# Swap by Swap: An Antibody Fv Against an Archaeal Hsp20/Alpha Crystallin Protein

The target is an Hsp20/alpha crystallin family protein from Archaea.

Target sequence: MPENEASASSDSTEIMAKKQGDKSLAEKSQEIWYRVHPRHSFDFDAKAGEFHVVFELPGVPRENITLKVLPTMYDLRARREHTLFTATHYFPYEVDVDQVEAKYEEGLLTIKGAFKDKLADAVNIKLE

Starting design, an antibody Fv: VH: EVQLVESGGGLVQPGGSLRLSCAASGFTFGIYYMHWVRQAPGKGLEWVARILATASITNYADSVKGRFTISADTSKNTAYLQMNSLRAEDTAVYYCARMDFKNFYTPYSYWGQGTLVTVSS VL: DIQMTQSPSSLSASVGDRVTITCRASQDISNLLAWYQQKPGKAPKLLIYSASKLQSGVPSRFSGSGSGTDFTLTISSLQPEDFATYYCQQRYSLPWTFGQGTKVEIK

Every structure here is computed, and each verdict on binding comes from scoring those modelled interfaces, not from a measurement. Residues are numbered sequentially along each chain.

## Step 1: heavy-chain F101W and heavy-chain N103G

Both swaps fall in CDR-H3. In the starting design, heavy-chain Phe101 packs against the target's Phe44, and heavy-chain Asn103 packs against the target's Phe42. The first swap enlarges an aromatic side chain; the second removes a side chain altogether.

The pair is predicted to bind worse, so the starting design remains the working design. Trp101 now rests on the target's Ala6, His40 and Phe42 instead of Phe44, while Gly103 has no lasting contact. Nearby, heavy-chain Phe104 also loses its packing on Phe44. Light-chain Arg91 gains a salt bridge with the target's Asp43, but that does not rescue the result. A likely reason is the loss of aromatic packing around Phe44.

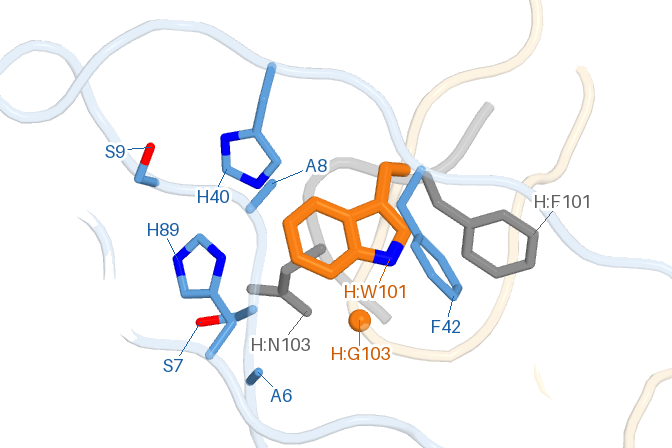
Heavy-chain F101W and N103G beside target residues His40, Phe42 and His89, with the old side chains in gray, the new ones in orange and the target's residues in blue. Only one of the repeated predictions is pictured each time, with dashes for its possible hydrogen bonds; some don't hold up in repeat predictions, and the text doesn't count them.

## Step 2: heavy-chain T54Q and light-chain Y92P

Heavy-chain Thr54, in CDR-H2, packs on the target's Leu108. Across the interface, light-chain Tyr92, in CDR-L3, packs on the target's Ala46 and Lys47 and shares a backbone-to-backbone hydrogen bond with Ala46.

Together these swaps are predicted to bind far worse, and the working design is unchanged. The model no longer gives a trustworthy placement of the antibody, so there are no new contacts to interpret. Proline replaces a broad aromatic ring with a small, rigid one, which may cost the hold on Ala46 and Lys47. The longer, polar glutamine facing Leu108 could also contribute, and the pair cannot separate the two.

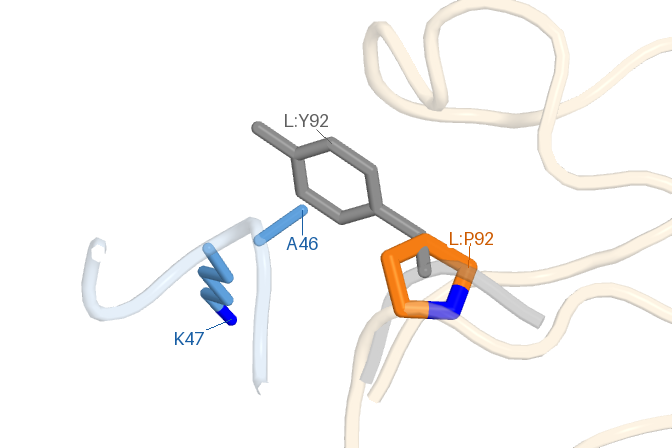
Light-chain Y92P near target residues Ala46 and Lys47, with the variant laid onto the earlier design's pose.

## Step 3: heavy-chain N103G and light-chain S30D

Heavy-chain N103G returns, this time without F101W. Asn103 still packs on the target's Phe42. Its partner swap is in CDR-L1, where light-chain Ser30 makes only slight contact with the target's Tyr93.

This combination is predicted to bind better, and both swaps enter the working design. Gly103 now makes a hydrogen bond to the target's His40 through its own backbone, and light-chain Asp30 hydrogen-bonds to Tyr93. Heavy-chain Phe104 adds packing on the target's His89 and Tyr90, and light-chain Arg91 forms a salt bridge with Asp43. The new polar contacts probably outweigh the lost asparagine packing, though the share owed to each swap is unknown.

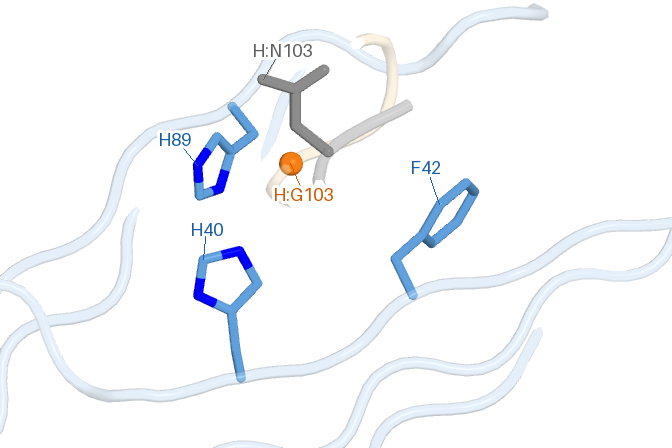
Heavy-chain N103G near target residues His40, Phe42 and His89.

## Step 4: heavy-chain K102Q and light-chain L32I

Heavy-chain Lys102, in CDR-H3, lies at the edge of the target's His40 with little contact. Light-chain Leu32, in CDR-L1, packs on the target's Phe44 and Tyr93. One swap removes a positive charge; the other exchanges one greasy side chain for another of similar size.

The prediction is essentially level, so neither swap is kept. Gln102 packs on His40, while Ile32 keeps Phe44 but loses Tyr93. Elsewhere, heavy-chain Thr28 picks up contacts with the target's Arg39 and Glu56, and light-chain Gln27 hydrogen-bonds to Lys47. These small gains and losses may simply offset one another.

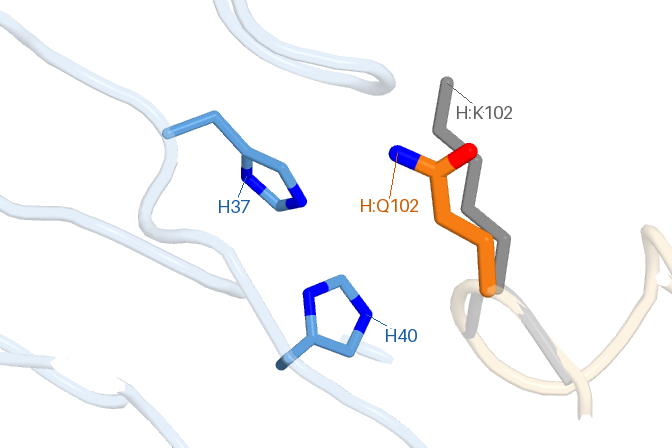
Heavy-chain K102Q near target residues His37 and His40.

## Step 5: heavy-chain Y32V and light-chain D30N

Heavy-chain Tyr32, in CDR-H1, packs on the target's Ser41. Light-chain Asp30, introduced in step 3, hydrogen-bonds to the target's Tyr93. Valine is much smaller than tyrosine, and asparagine keeps aspartate's approximate size without its charge.

The pair is predicted to bind far worse, and the working design stands. Val32 has no stable contact with the target, and Asn30 only grazes Tyr93. Heavy-chain Leu52 also loses its packing on the target's His52, although heavy-chain Tyr33 gains a hydrogen bond there. The likeliest explanation is that contact is lost at both swapped positions, but the two effects cannot be told apart.

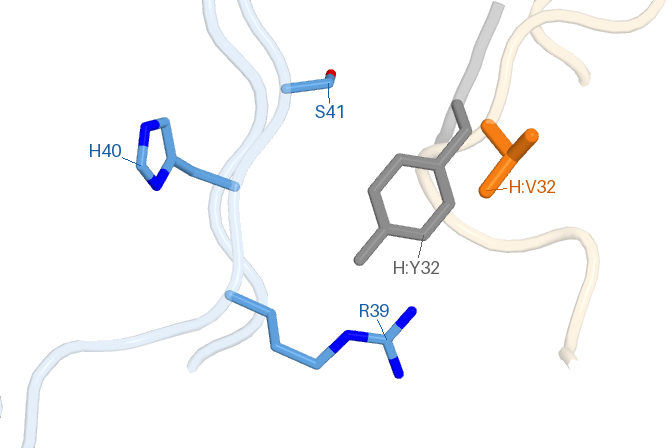
Heavy-chain Y32V near target residues Arg39, His40 and Ser41.

## Step 6: heavy-chain F101L and heavy-chain F104W

Heavy-chain Phe101 now packs on the target's Phe42 and pairs with it backbone to backbone. Heavy-chain Phe104 lies in a largely aromatic patch, touching the target's Phe42, Tyr74, His89, Tyr90, Phe91 and Pro92. The swaps shrink one hydrophobic side chain and enlarge the other.

The computed binding is about the same, so the working design keeps both phenylalanines. Leu101 retains the backbone pairing and reaches Phe42 and Phe44. Trp104 stays in the patch, adding Phe44 and Val53 and a hydrogen bond to the backbone of Tyr90. Against that, light-chain Arg91 loses its salt bridge with Asp43. The level result fits a surface that accepts more than one hydrophobic shape.

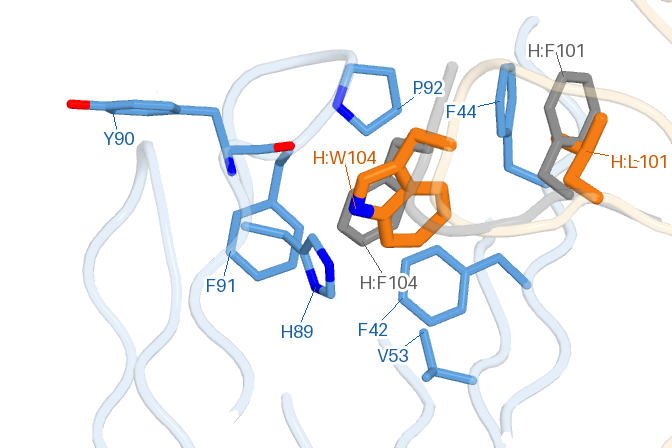
Heavy-chain F101L and F104W near target residues Phe42, Phe44, His89, Phe91 and Pro92.

## Step 7: heavy-chain Y33F and heavy-chain F101W

Heavy-chain Tyr33, in CDR-H1, packs on the target's Asp43; changing it to phenylalanine removes only the hydroxyl. Heavy-chain F101W is tried again, now with Gly103 already in place and Phe101 paired with the target's Phe42.

The pair is predicted to bind better, and both swaps join the working design. Phe33 still packs on Asp43. Trp101 keeps the backbone pairing with Phe42 and packs on both Phe42 and Phe44, whereas in step 1 it missed Phe44. Heavy-chain Leu52 gives up its contact with His52. The larger aromatic surface against two phenylalanines plausibly helps, though Y33F may share the credit.

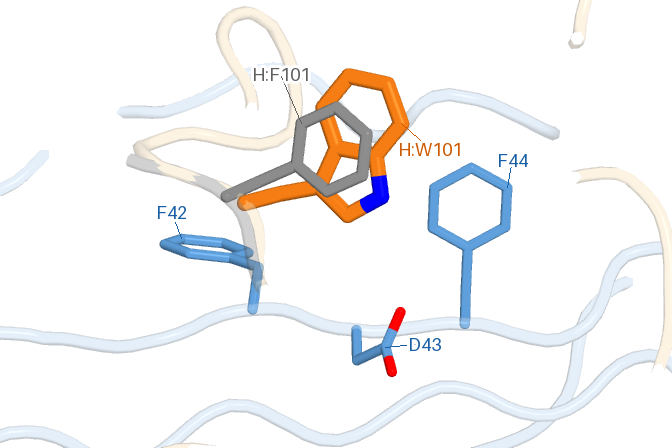
Heavy-chain F101W near target residues Phe42, Asp43 and Phe44.

## Step 8: light-chain D28E and light-chain Y92R

Light-chain Asp28, in CDR-L1, has no lasting contact with the target. Light-chain Tyr92 still packs on the target's Ala46 and Lys47 and pairs with Ala46 through the backbone. The first swap preserves charge; the second trades an aromatic ring for a long, positively charged chain.

This version is predicted to bind far worse, and the working design does not change. No reliable placement emerges, so its contacts cannot be read. Arginine loses the aromatic ring and brings positive charge close to Lys47, which is a plausible source of trouble.

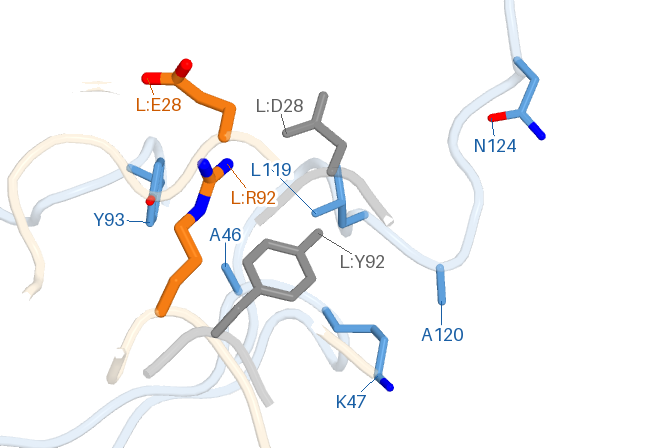
Light-chain D28E and Y92R near target residues Ala46, Lys47 and Tyr93.

## Step 9: heavy-chain R50Y and light-chain Y92Q

Heavy-chain Arg50, in CDR-H2, forms a salt bridge with the target's Asp43. Light-chain Tyr92 makes the same contacts with Ala46 and Lys47 as before. Here one swap removes a charge and the other replaces an aromatic ring with a polar chain.

The outcome is predicted to be far worse, so Arg50 and Tyr92 both stay. Once more the modelled complex is too uncertain to show what the new residues touch. Tyrosine cannot replace arginine's positive charge opposite Asp43, and glutamine cannot replace an aromatic ring; either loss could matter.

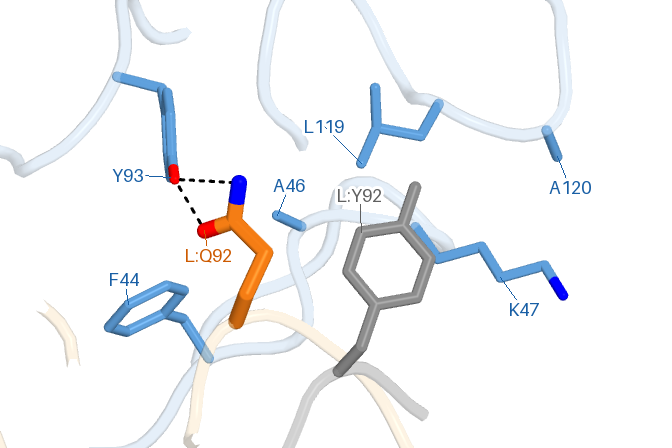
Light-chain Y92Q near target residues Phe44, Ala46, Lys47 and Tyr93.

## Step 10: light-chain Y92L and light-chain S93R

These neighbors sit in CDR-L3. Tyr92 holds the target's Ala46 and Lys47, while light-chain Ser93 hydrogen-bonds to the target's Asp45 and packs on Lys47. Leucine is hydrophobic but not aromatic; arginine is far bigger than serine and positively charged.

The double swap is predicted to bind far worse and is set aside. The antibody's position cannot be modelled with confidence, leaving no new contacts to compare. Positive charge beside Lys47 may be unwelcome, but the loss of the tyrosine ring is an equally open explanation.

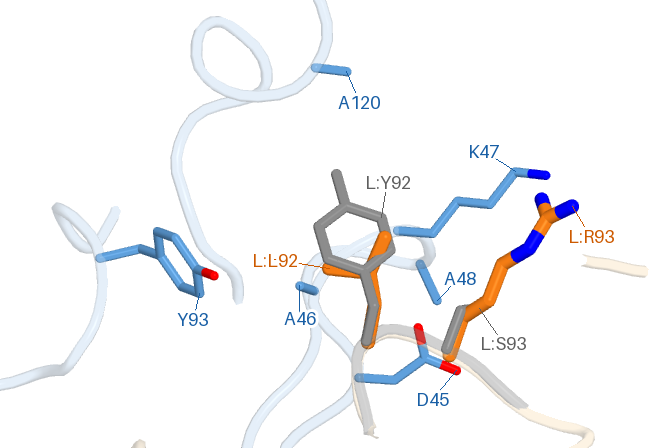
Light-chain Y92L and S93R near target residues Asp45, Ala46 and Lys47, with the variant laid onto the earlier design's pose.

## Step 11: heavy-chain F33T and light-chain S93Y

Heavy-chain Phe33 packs on the target's Asp43, and light-chain Ser93 contacts Asp45 and Lys47. Threonine is smaller and more polar than phenylalanine, whereas tyrosine adds a large ring where serine is compact.

Predicted binding is far worse, and the working design holds. The whole antibody shifts on the target. Thr33 hydrogen-bonds to His52, and Tyr93 of the light chain still packs on Lys47 but loses the bond to Asp45. The shift also breaks the backbone bonds from heavy-chain Trp101 to Phe42 and from Gly103 to His40. Tyrosine's bulk may help push the antibody out of place, though the loss of Phe33 could do so too.

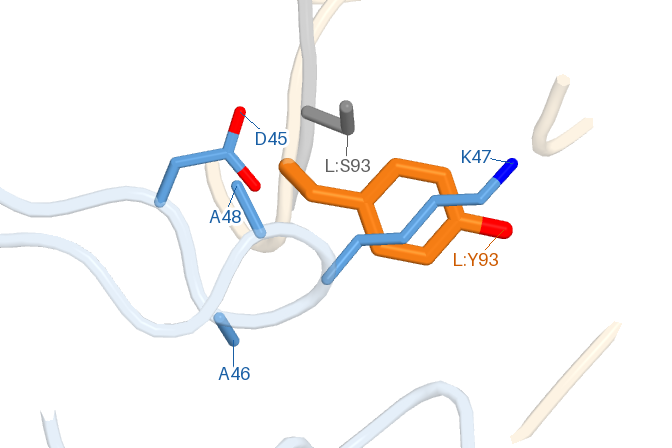
Light-chain S93Y near target residues Asp45, Ala46 and Lys47.

## Step 12: light-chain D28P and light-chain Y92F

Light-chain Asp28 still has no steady partner on the target. Light-chain Tyr92 keeps its packing on Ala46 and Lys47 and its backbone bond to Ala46. Phenylalanine preserves the ring and drops the hydroxyl.

Predicted binding is practically unchanged, so the working design retains Asp28 and Tyr92. Phe92 reproduces all of tyrosine's contacts, and Pro28 touches nothing consistently. This suggests that the ring matters more at position 92 than the hydroxyl does.

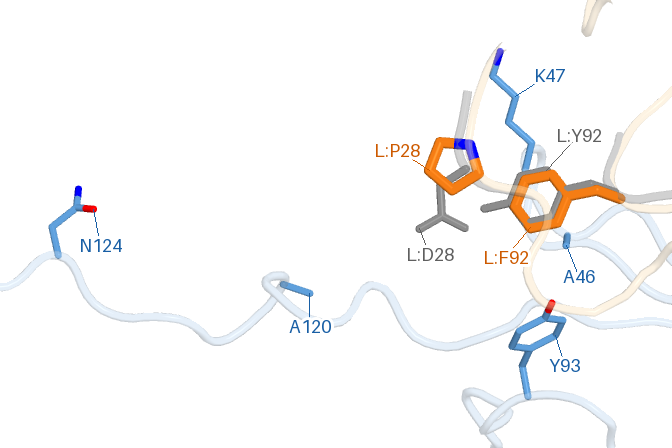
Light-chain D28P and Y92F near target residues Ala46, Lys47 and Tyr93.

## Step 13: heavy-chain K102D and heavy-chain Y105L

Heavy-chain Lys102 has only a faint contact with the target's His40. Heavy-chain Tyr105, also in CDR-H3, packs on the target's Tyr90 and hydrogen-bonds to its backbone. One swap reverses a charge; the other gives up a polar aromatic side chain for a purely hydrophobic one.

The pair is predicted to bind better, and both swaps are carried forward. Leu105 packs on Phe42 and Pro92, while Asp102 remains marginal, lightly touching His40 and Phe42. Heavy-chain Phe104 exchanges its contact with Pro92 for one with His37. Leucine's hydrophobic contacts offer a reasonable explanation, but K102D was not tested alone.

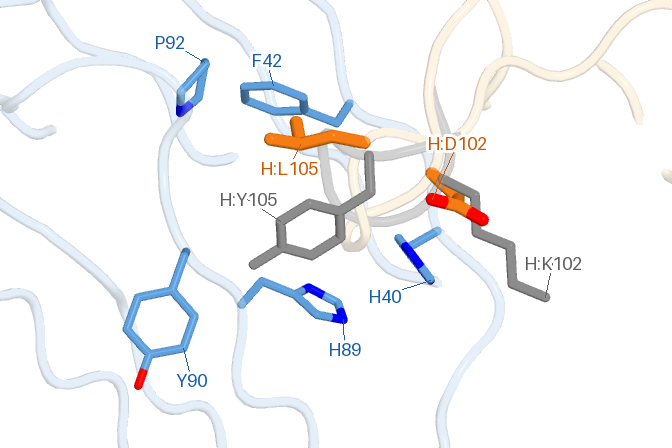
Heavy-chain K102D and Y105L near target residues His40, Phe42, Tyr90 and Pro92.

## Step 14: heavy-chain I31L and heavy-chain M34I

Heavy-chain Ile31, in CDR-H1, packs on the target's Arg39, His40, Val54 and Glu56, and its backbone hydrogen-bonds to Ser41. Heavy-chain Met34 has no steady contact with the target. Both swaps exchange one hydrophobic side chain for another.

The result is predicted to be about the same, so neither is adopted. Leu31 keeps every contact and adds Phe55; Ile34 remains away from the target. Heavy-chain Thr28 gains contacts with Glu56, but heavy-chain Asp100 now lies near Asp43, where two negative charges may offset the gain.

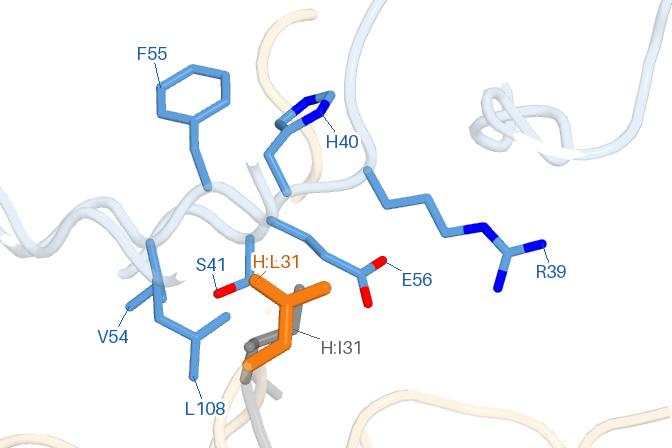
Heavy-chain I31L near target residues Arg39, His40, Val54, Phe55 and Glu56.

## The resulting design

The best design overall is the working design from step 13. It carries heavy-chain Y33F, F101W, K102D, N103G and Y105L, plus light-chain S30D. It is predicted to bind far better than the starting design, with a confidently modelled interface.

Final design: VH: EVQLVESGGGLVQPGGSLRLSCAASGFTFGIYFMHWVRQAPGKGLEWVARILATASITNYADSVKGRFTISADTSKNTAYLQMNSLRAEDTAVYYCARMDWDGFLTPYSYWGQGTLVTVSS VL: DIQMTQSPSSLSASVGDRVTITCRASQDIDNLLAWYQQKPGKAPKLLIYSASKLQSGVPSRFSGSGSGTDFTLTISSLQPEDFATYYCQQRYSLPWTFGQGTKVEIK

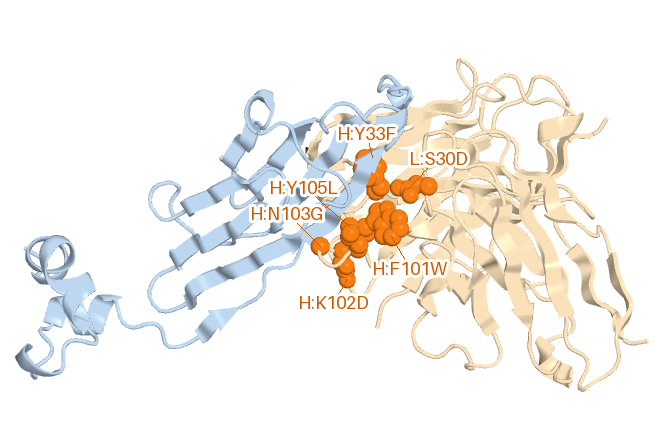
The whole final complex, with the target in pale blue, the antibody in pale orange and the side chains that differ from the start shown as orange spheres.

## What this target wants from a binder

The predictions favor a hydrophobic, largely aromatic CDR-H3 against the target's Phe42, Phe44, His89 and Pro92. Heavy-chain Trp101 appears useful when it reaches both phenylalanines, but step 1 shows that it depends on its surroundings. Position 104 accepts phenylalanine or tryptophan, and leucine at 105 suits Phe42 and Pro92. Glycine at 103 can bond to His40 through its backbone, although it too fared differently in different company.

On the light chain, position 92 favors an aromatic ring over Ala46 and Lys47. Phenylalanine held level there, while proline, arginine, glutamine and leucine each appeared in a pair that fared far worse. Next to it, a small serine at 93 is the safer choice, since arginine and tyrosine both came with severe losses. Aspartate at 30 is favored for its bond to Tyr93.

Around Asp43, the predictions favor keeping heavy-chain Arg50 for its opposite charge and Phe33 for packing. Heavy-chain Tyr32 beside Ser41 and Thr54 beside Leu108 also look worth keeping, while position 31 accepts isoleucine or leucine. What to avoid is losing these anchors, or adding bulk or positive charge near Lys47. Most swaps were tested in pairs, so these remain leanings rather than rules for any single residue.